# Mutations at a nanobody interface with a Fretibacterium DUF1980 protein

## Sequences and site

The target is a DUF1980 domain-containing protein from Fretibacterium: MKRMCAALWSLSLFFVAATASAAADGKPDYVIRENFFVGMITDIFMNMSDYEGKTLRYEGFVLPISEEDFGEGPEKFAVVRIATCCGPDDVPIGFACIWNEIPPEDTWVRVTGVLRNRKLESGEEYPYLEVRELEKPAKRGKQKVAM

The starting binder is a nanobody (VHH): DVQLVESGGGLVQAGGSLRVSCAASGRTSSIYTYGWFRQAPGKEREFVAAIKTAKDSTYYADSVKGRFTISRDSAKNTVYLQMNSLKPEDTAVYYCAANGLPSPIPVGRAGYYSYWGQGTQVTVSS

Co-folded model of the target and the binder:
């Protein structure tokens, strides 16, 4: 274990230099699971600098983003689940996405992308996914998730 | 649930200052973002300012930058909007809003917010 950690440190330096572009197509750095969906996404929004440049994977349904909701921008849809709380006002939680097409509204997808951040005119640091892969799983997951 | 109650509105002369307050009650420890919006008669509701509770990061509409300051007192569960150099164009009902979670909708959009107050009138006379 300790010798493997020391070897990993040496290989990590070499590996990082050699695999920077290849790692972009590899396994995701984080999988956002159904039972930790709200907590993990909230942590990402609160700690964006720890996650920027990392590859995320999660499932949700497609919610189109209109210019009325977002203004002008390349993010044309989000992949979300609905966070429930006390009352009728449910909240979509997930990330806005940049992809080469807009999937149909309410399509259940598994999205894999690189987390990026851009500054909006209000000054808000806005996280979004540069999508690498968008798949339609055979089975729809839970649309509504608890806090 | 969360309840929001605005106060501090009133009549003020152009060039003057006014502070409006938003008292939050209920499950306030779960609030992620507070926002202020305003609506003048015959106009659409527009974004004014927002504050995220984790680091008290603030965001403003261009029309109020440099004149308005959003702040909060976490001990009192109260959010403030300090409005300086007021203009007749600032006349509106000011609404406090809140959301308990982050969202892919930007904080400057009304659709971001799940909880709303009933508003307080601010009138700026010449």

Residues are numbered sequentially along each chain, not by an antibody scheme. The target site comprises largely hydrophobic strands, a helix bearing Val38, Thr42, Phe45 and Met46, and acidic patches around Asp69 and Glu124. The binder's CDR3 loop lies across the strands and helix, while CDR2 and nearby framework residues meet the target segment from Glu121 to Glu124.

All structures and binding outcomes here are computed, and none is measured. Each trial mutates the baseline, the best design up to that point, and is compared with it.

## Trial 1: P104F + S114N

P104F + S114N is superior by the score and becomes the baseline. In CDR3, Pro104 rests on target Ala78, Val80, Gly94 and Phe95. Phe104 gives up Gly94 but adds Leu63, Ile65, Pro92 and Ala96, keeping the backbone hydrogen bond to target Tyr126. Binder Asn114 only grazes target Val91. Fuller occupation of a hydrophobic pocket is the likely benefit, although the two mutations are not tested separately.

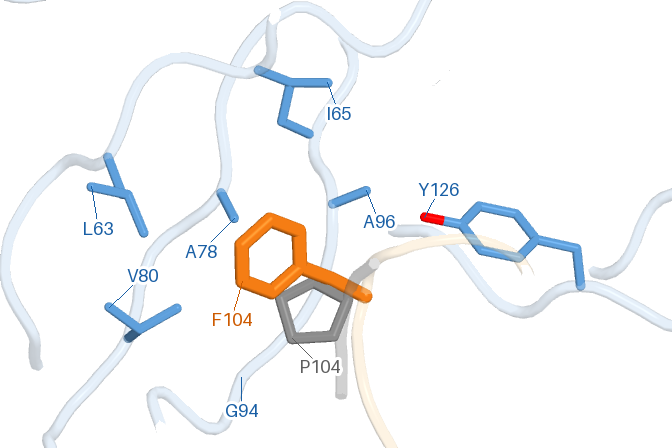
P104F near target Leu63, Ile65 and Val80, with the old side chain gray, the new one orange and target residues blue. In every panel, a dashed line is a polar contact in that particular model; some don't hold up in repeat predictions, and the text doesn't count them.

## Trial 2: F104M + R109V

By the score, F104M + R109V is far inferior. Met104 keeps target Ala78, Val80 and Pro92 but loses Leu63, Ile65, Phe95 and Ala96. Further along CDR3, Arg109 lies against target Asp69 and Phe70, whereas Val109 reaches only Asp69. A poorly filled pocket and the loss of positive charge beside an acidic helix may both contribute.

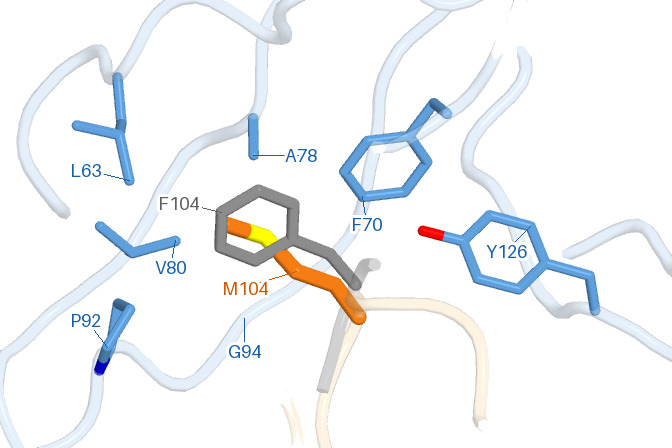
F104M among target Leu63, Ala78, Val80 and Pro92.

## Trial 3: P102S + S103E

The CDR3 pair P102S + S103E is far inferior to the baseline. Beforehand, Pro102 sits against target Thr42 and Phe45, and Ser103 brushes Phe45. The mutant cannot be placed reliably, so its contacts are unknown. Removing proline may loosen the loop, and glutamate may be costly near a nonpolar surface.

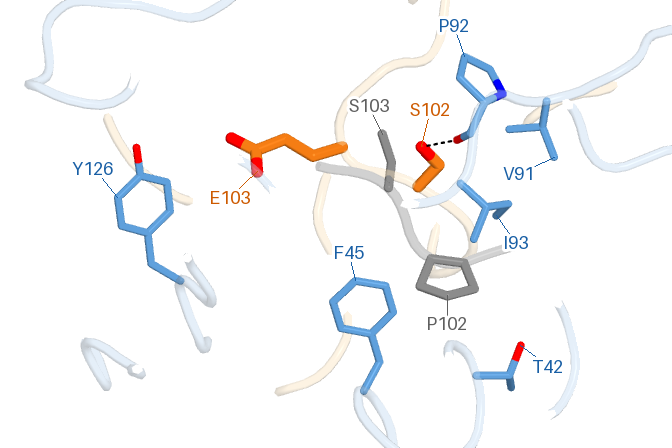
P102S + S103E with target Thr42, Phe45 and Val91.

## Trial 4: L101G + F104A

L101G + F104A is inferior by the score. In CDR3, Leu101 contacts target Val91 and Met147, while Gly101 scarcely reaches Val91. Ala104 keeps the hydrogen bond to target Tyr126 and adds a backbone bond to Pro92, but the ring's packing is gone. Backbone bonding apparently cannot make up for two large hydrophobic side chains.

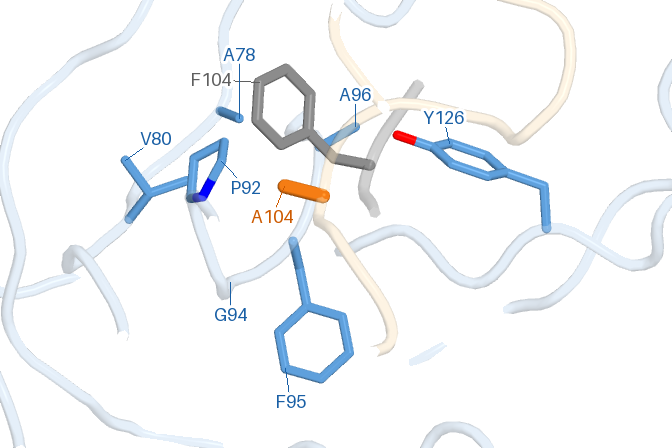
F104A beside target Val80, Pro92 and Tyr126.

## Trial 5: K55L + Y59R

With K55L + Y59R in CDR2, the design is far inferior. Neither residue at position 55 has a stable target contact. Tyr59 spans target Ser122, Gly123 and Glu124, but Arg59 meets only Glu124. The salt bridge from binder Lys52 to Glu124 also disappears, as does the backbone bond from binder Tyr60 to Ser122. Though acidic, this segment may suit a flat ring better than another positive charge.

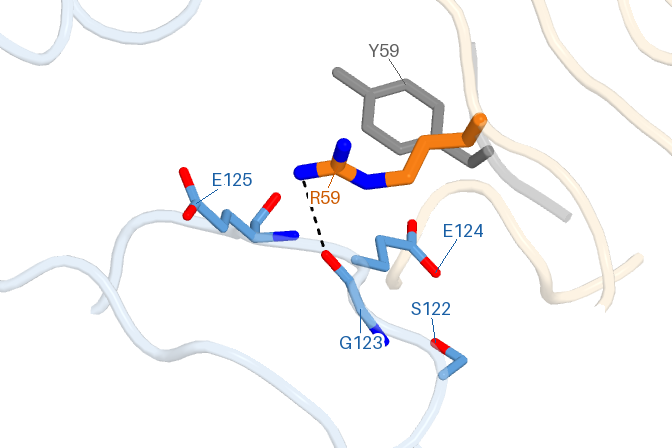
Y59R alongside target Ser122, Gly123 and Glu124.

## Trial 6: L101F + R109K

The score rates L101F + R109K far inferior. Phe101 adds target Cys85 and Ile93 to the leucine's contacts, and Lys109 preserves both the charge and the contacts with target Asp69 and Phe70. Binder Tyr60 loses its bond to target Ser122, but the contacts at the mutated positions do not explain the drop.

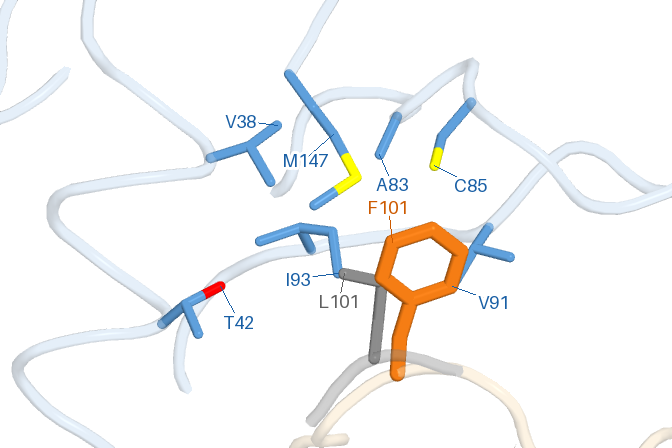
L101F with target Cys85, Val91, Ile93 and Met147.

## Trial 7: K55R + Y112R

K55R + Y112R is about level with the baseline and is not kept. Neither original residue engages the target steadily. Arg55 now skims target Met46 and Asn47, and Arg112 in CDR3 forms a salt bridge with target Glu124. Binder Tyr59 and Tyr60 both lose their interactions with target Ser122, so gains and losses may cancel. Losing the Tyr60 bond evidently does not always bring a large penalty.

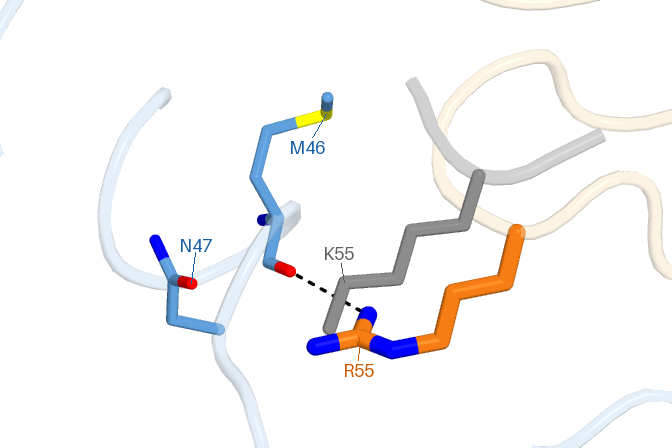
K55R next to target Met46 and Asn47.

## Trial 8: P106R + R109I

P106R + R109I proves inferior by the score. In CDR3, Pro106 nestles against target Phe70, Leu120 and Tyr126. Arg106 retains these and adds a hydrogen bond to the Phe70 backbone, while Ile109 keeps target Asp69 but loses Phe70. The new bond may be outweighed by lost proline rigidity, the loss of Arg109, or both.

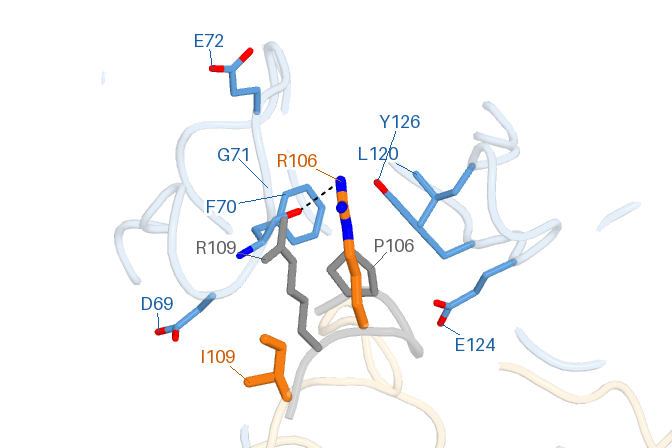
P106R + R109I near target Asp69, Phe70, Leu120 and Tyr126.

## Trial 9: Y59R + N114H

The design carrying Y59R + N114H is far inferior. Arg59 contacts target Gly123 and Glu124 and bonds to the Gly123 backbone, but lacks the tyrosine's contact with Ser122. His114 engages target Val91 more fully than asparagine does. Binder framework residues Tyr60 and Lys65 lose their hydrogen bonds to target Ser122 and Glu121, respectively. Both designs with Y59R suffer heavily, which implicates it without isolating it.

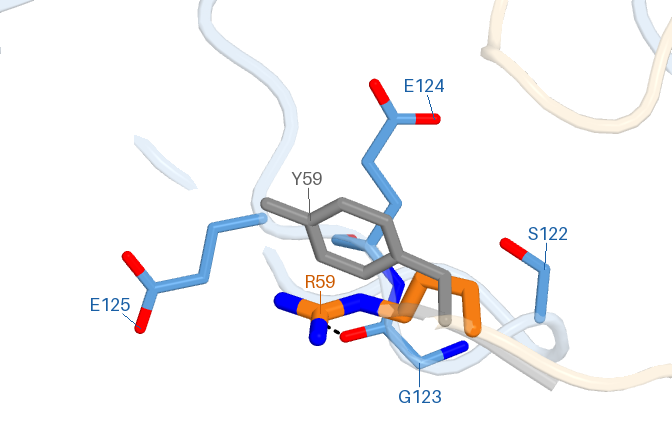
Y59R facing target Ser122 through Glu125.

## Trial 10: T53V + L101F

T53V + L101F is far inferior by the score. Position 53 in CDR2 has no lasting target contact before or after. Phe101 keeps target Val91 and Met147 and gains Met1, Val38 and Ala83, while binder Tyr60 loses its backbone bond. As in trial 6, broader contact at 101 accompanies a poorer result. The ring may fit awkwardly, though an effect of Val53 on its own loop remains possible.

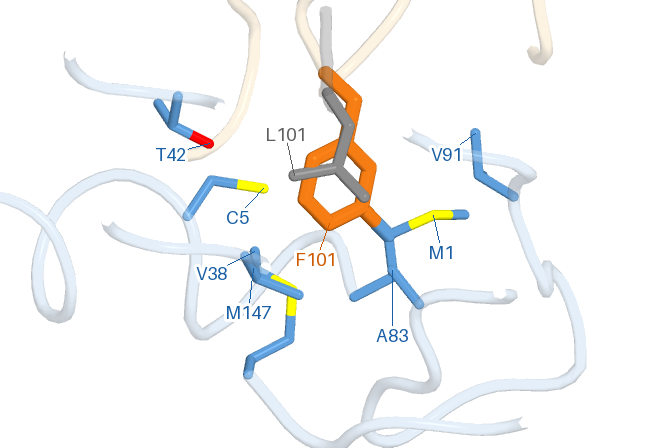
L101F among target Met1, Val38, Ala83, Val91 and Met147.

## Trial 11: Y32L + R109S

Relative to the baseline, Y32L + R109S is inferior. In CDR1, Leu32 keeps the tyrosine's contact with target Met46 and adds Thr42. Ser109 loses target Phe70 and hardly meets Asp69, and the hydrogen bonds from binder Tyr60 and Lys65 also go. Serine is plausibly too short to replace arginine along this helix.

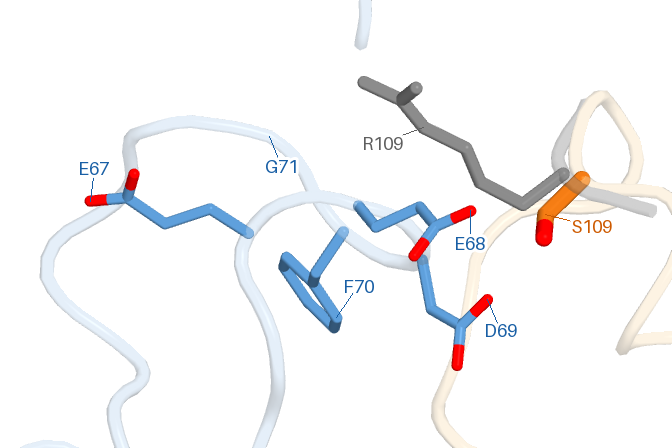
R109S beside target Glu68, Asp69 and Phe70.

## Trial 12: P106I + V107Y

P106I + V107Y comes out far inferior. The binder shifts on the target, and Ile106 leaves target Phe70, Leu120 and Tyr126 for a marginal contact with Asp69. Val107 both rests on target Glu124 and bonds to it through the backbone, whereas Tyr107 only grazes it. This part of CDR3 may be unable to seat the bulkier pair.

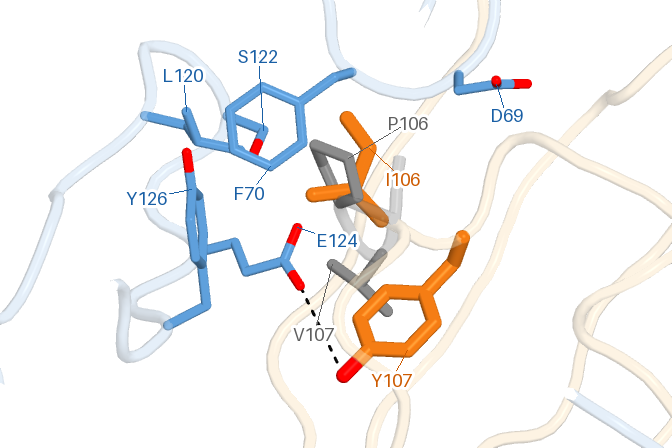
P106I + V107Y with target Asp69, Phe70, Leu120 and Glu124.

## Trial 13: S103M + P106L

By the score, S103M + P106L is far inferior. Met103 gains packing against target Val91, and Leu106 keeps the proline's partners while adding target Glu124. Binder Tyr59 and Tyr60, however, lose their hold on target Ser122. The local contacts do not explain the result, but a role for Pro106 in shaping the loop would fit all three of its replacements.

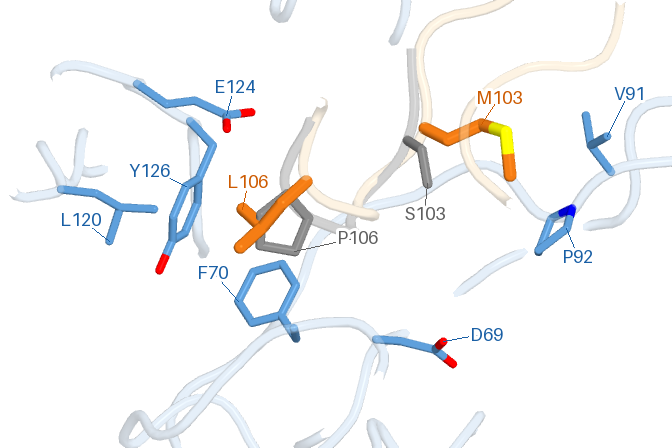
S103M + P106L near target Phe70, Val91, Leu120 and Tyr126.

## Trial 14: Y32F + P102I

Y32F + P102I yields a far inferior design. Binder position 32 loses target Met46, and position 102 loses target Thr42 and Phe45, leaving neither with a stable contact. Both new residues are nonpolar, so hydrophobicity alone seems insufficient at this helix. The proline's shape, the tyrosine's hydroxyl or both may matter.

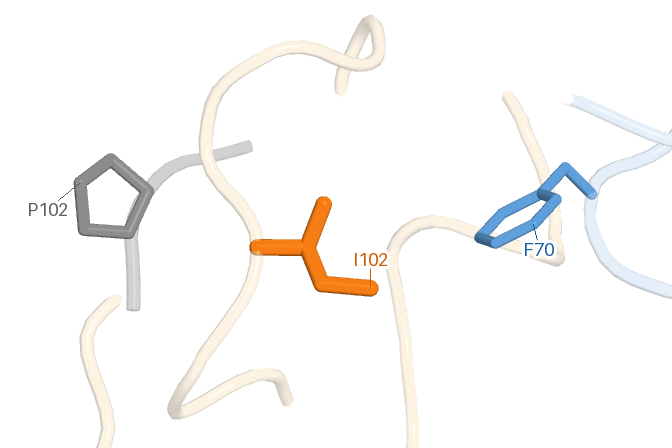
P102I with target Phe70, the old binder superimposed on the new pose.

## Trial 15: K55G + L101E

K55G + L101E is far inferior to the baseline. Position 55 still has no steady partner. Glu101 keeps target Met147 and trades Val91 for Ile93, while binder Phe104 loses its backbone bond to target Tyr126. A carboxylate on this nonpolar patch probably carries a desolvation cost, and glycine may also loosen CDR2.

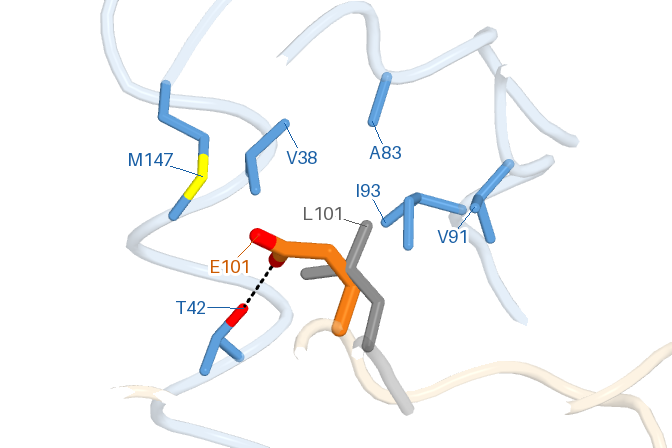
L101E among target Val91, Ile93 and Met147.

## Trial 16: P102W + F104Q

On the score, P102W + F104Q is far inferior. No dependable arrangement of the complex emerges, so new contacts cannot be assigned. Tryptophan may be too large where Pro102 meets target Thr42 and Phe45, and polar glutamine is probably a poor match for the pocket that Phe104 fills.

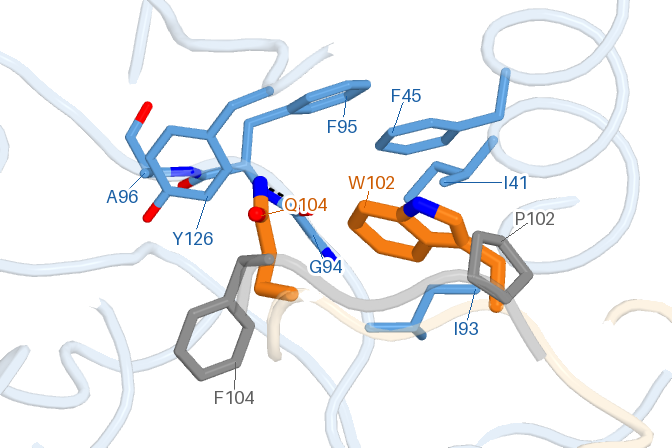
P102W + F104Q with target Phe45, Ile93, Phe95 and Tyr126.

## Trial 17: A110P + Y115W

A110P + Y115W, both in CDR3, is superior by the score and becomes the baseline. Tyr115 lies against target Pro88, and the larger Trp115 covers Gly87 as well, although binder Arg27 loses contact with target Cys86. Neither Ala110 nor Pro110 has a stable target contact. The gain could reflect broader ring packing, a stiffer loop or both.

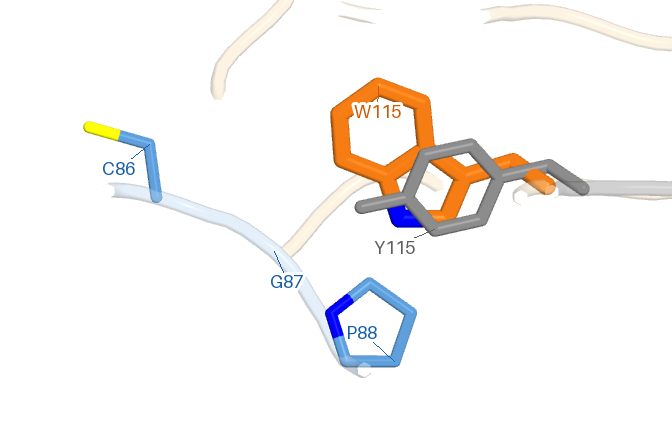
Y115W beside target Cys86, Gly87 and Pro88.

## Final design: P104F + A110P + S114N + Y115W

The best design combines the mutations of trials 1 and 17. It is far superior to the start by the score, and its interface is predicted with confidence.

Its sequence is: DVQLVESGGGLVQAGGSLRVSCAASGRTSSIYTYGWFRQAPGKEREFVAAIKTAKDSTYYADSVKGRFTISRDSAKNTVYLQMNSLKPEDTAVYYCAANGLPSFIPVGRPGYYNWWGQGTQVTVSS

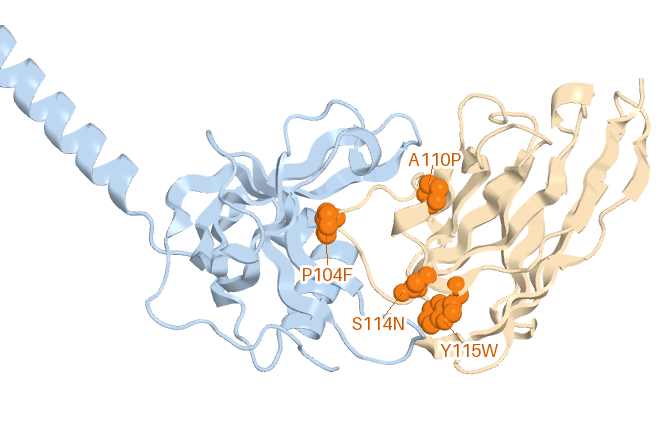
The whole final complex, with the target pale blue, the binder pale orange and side chains that differ from the start as orange spheres.

## What this target wants from a binder

Because all mutations come in pairs, preferences at single positions are inferences. The predictions favor a CDR3 with phenylalanine at 104, filling the pocket lined by target Leu63, Ile65, Ala78 and Val80, flanked by prolines at 102 and 106. They also favor a moderately sized aliphatic Leu101, a compact Val107 bonded through its backbone to target Glu124, and a long Arg109 beside target Asp69. Trp115 over target Gly87 and Pro88 is favored together with Pro110.

Outside CDR3, the preferred designs keep the Tyr59 ring along target Ser122 to Glu124, supported by polar bonds from binder Lys52, Tyr60 and Lys65, with binder Tyr32 on target Met46.

The predictions disfavor small, flexible or polar replacements for Phe104, substitution of Pro102, Pro106 or Arg109, arginine at 59, and glycine, glutamate or phenylalanine at 101. Extra contacts alone are a poor guide, since several inferior designs gain them.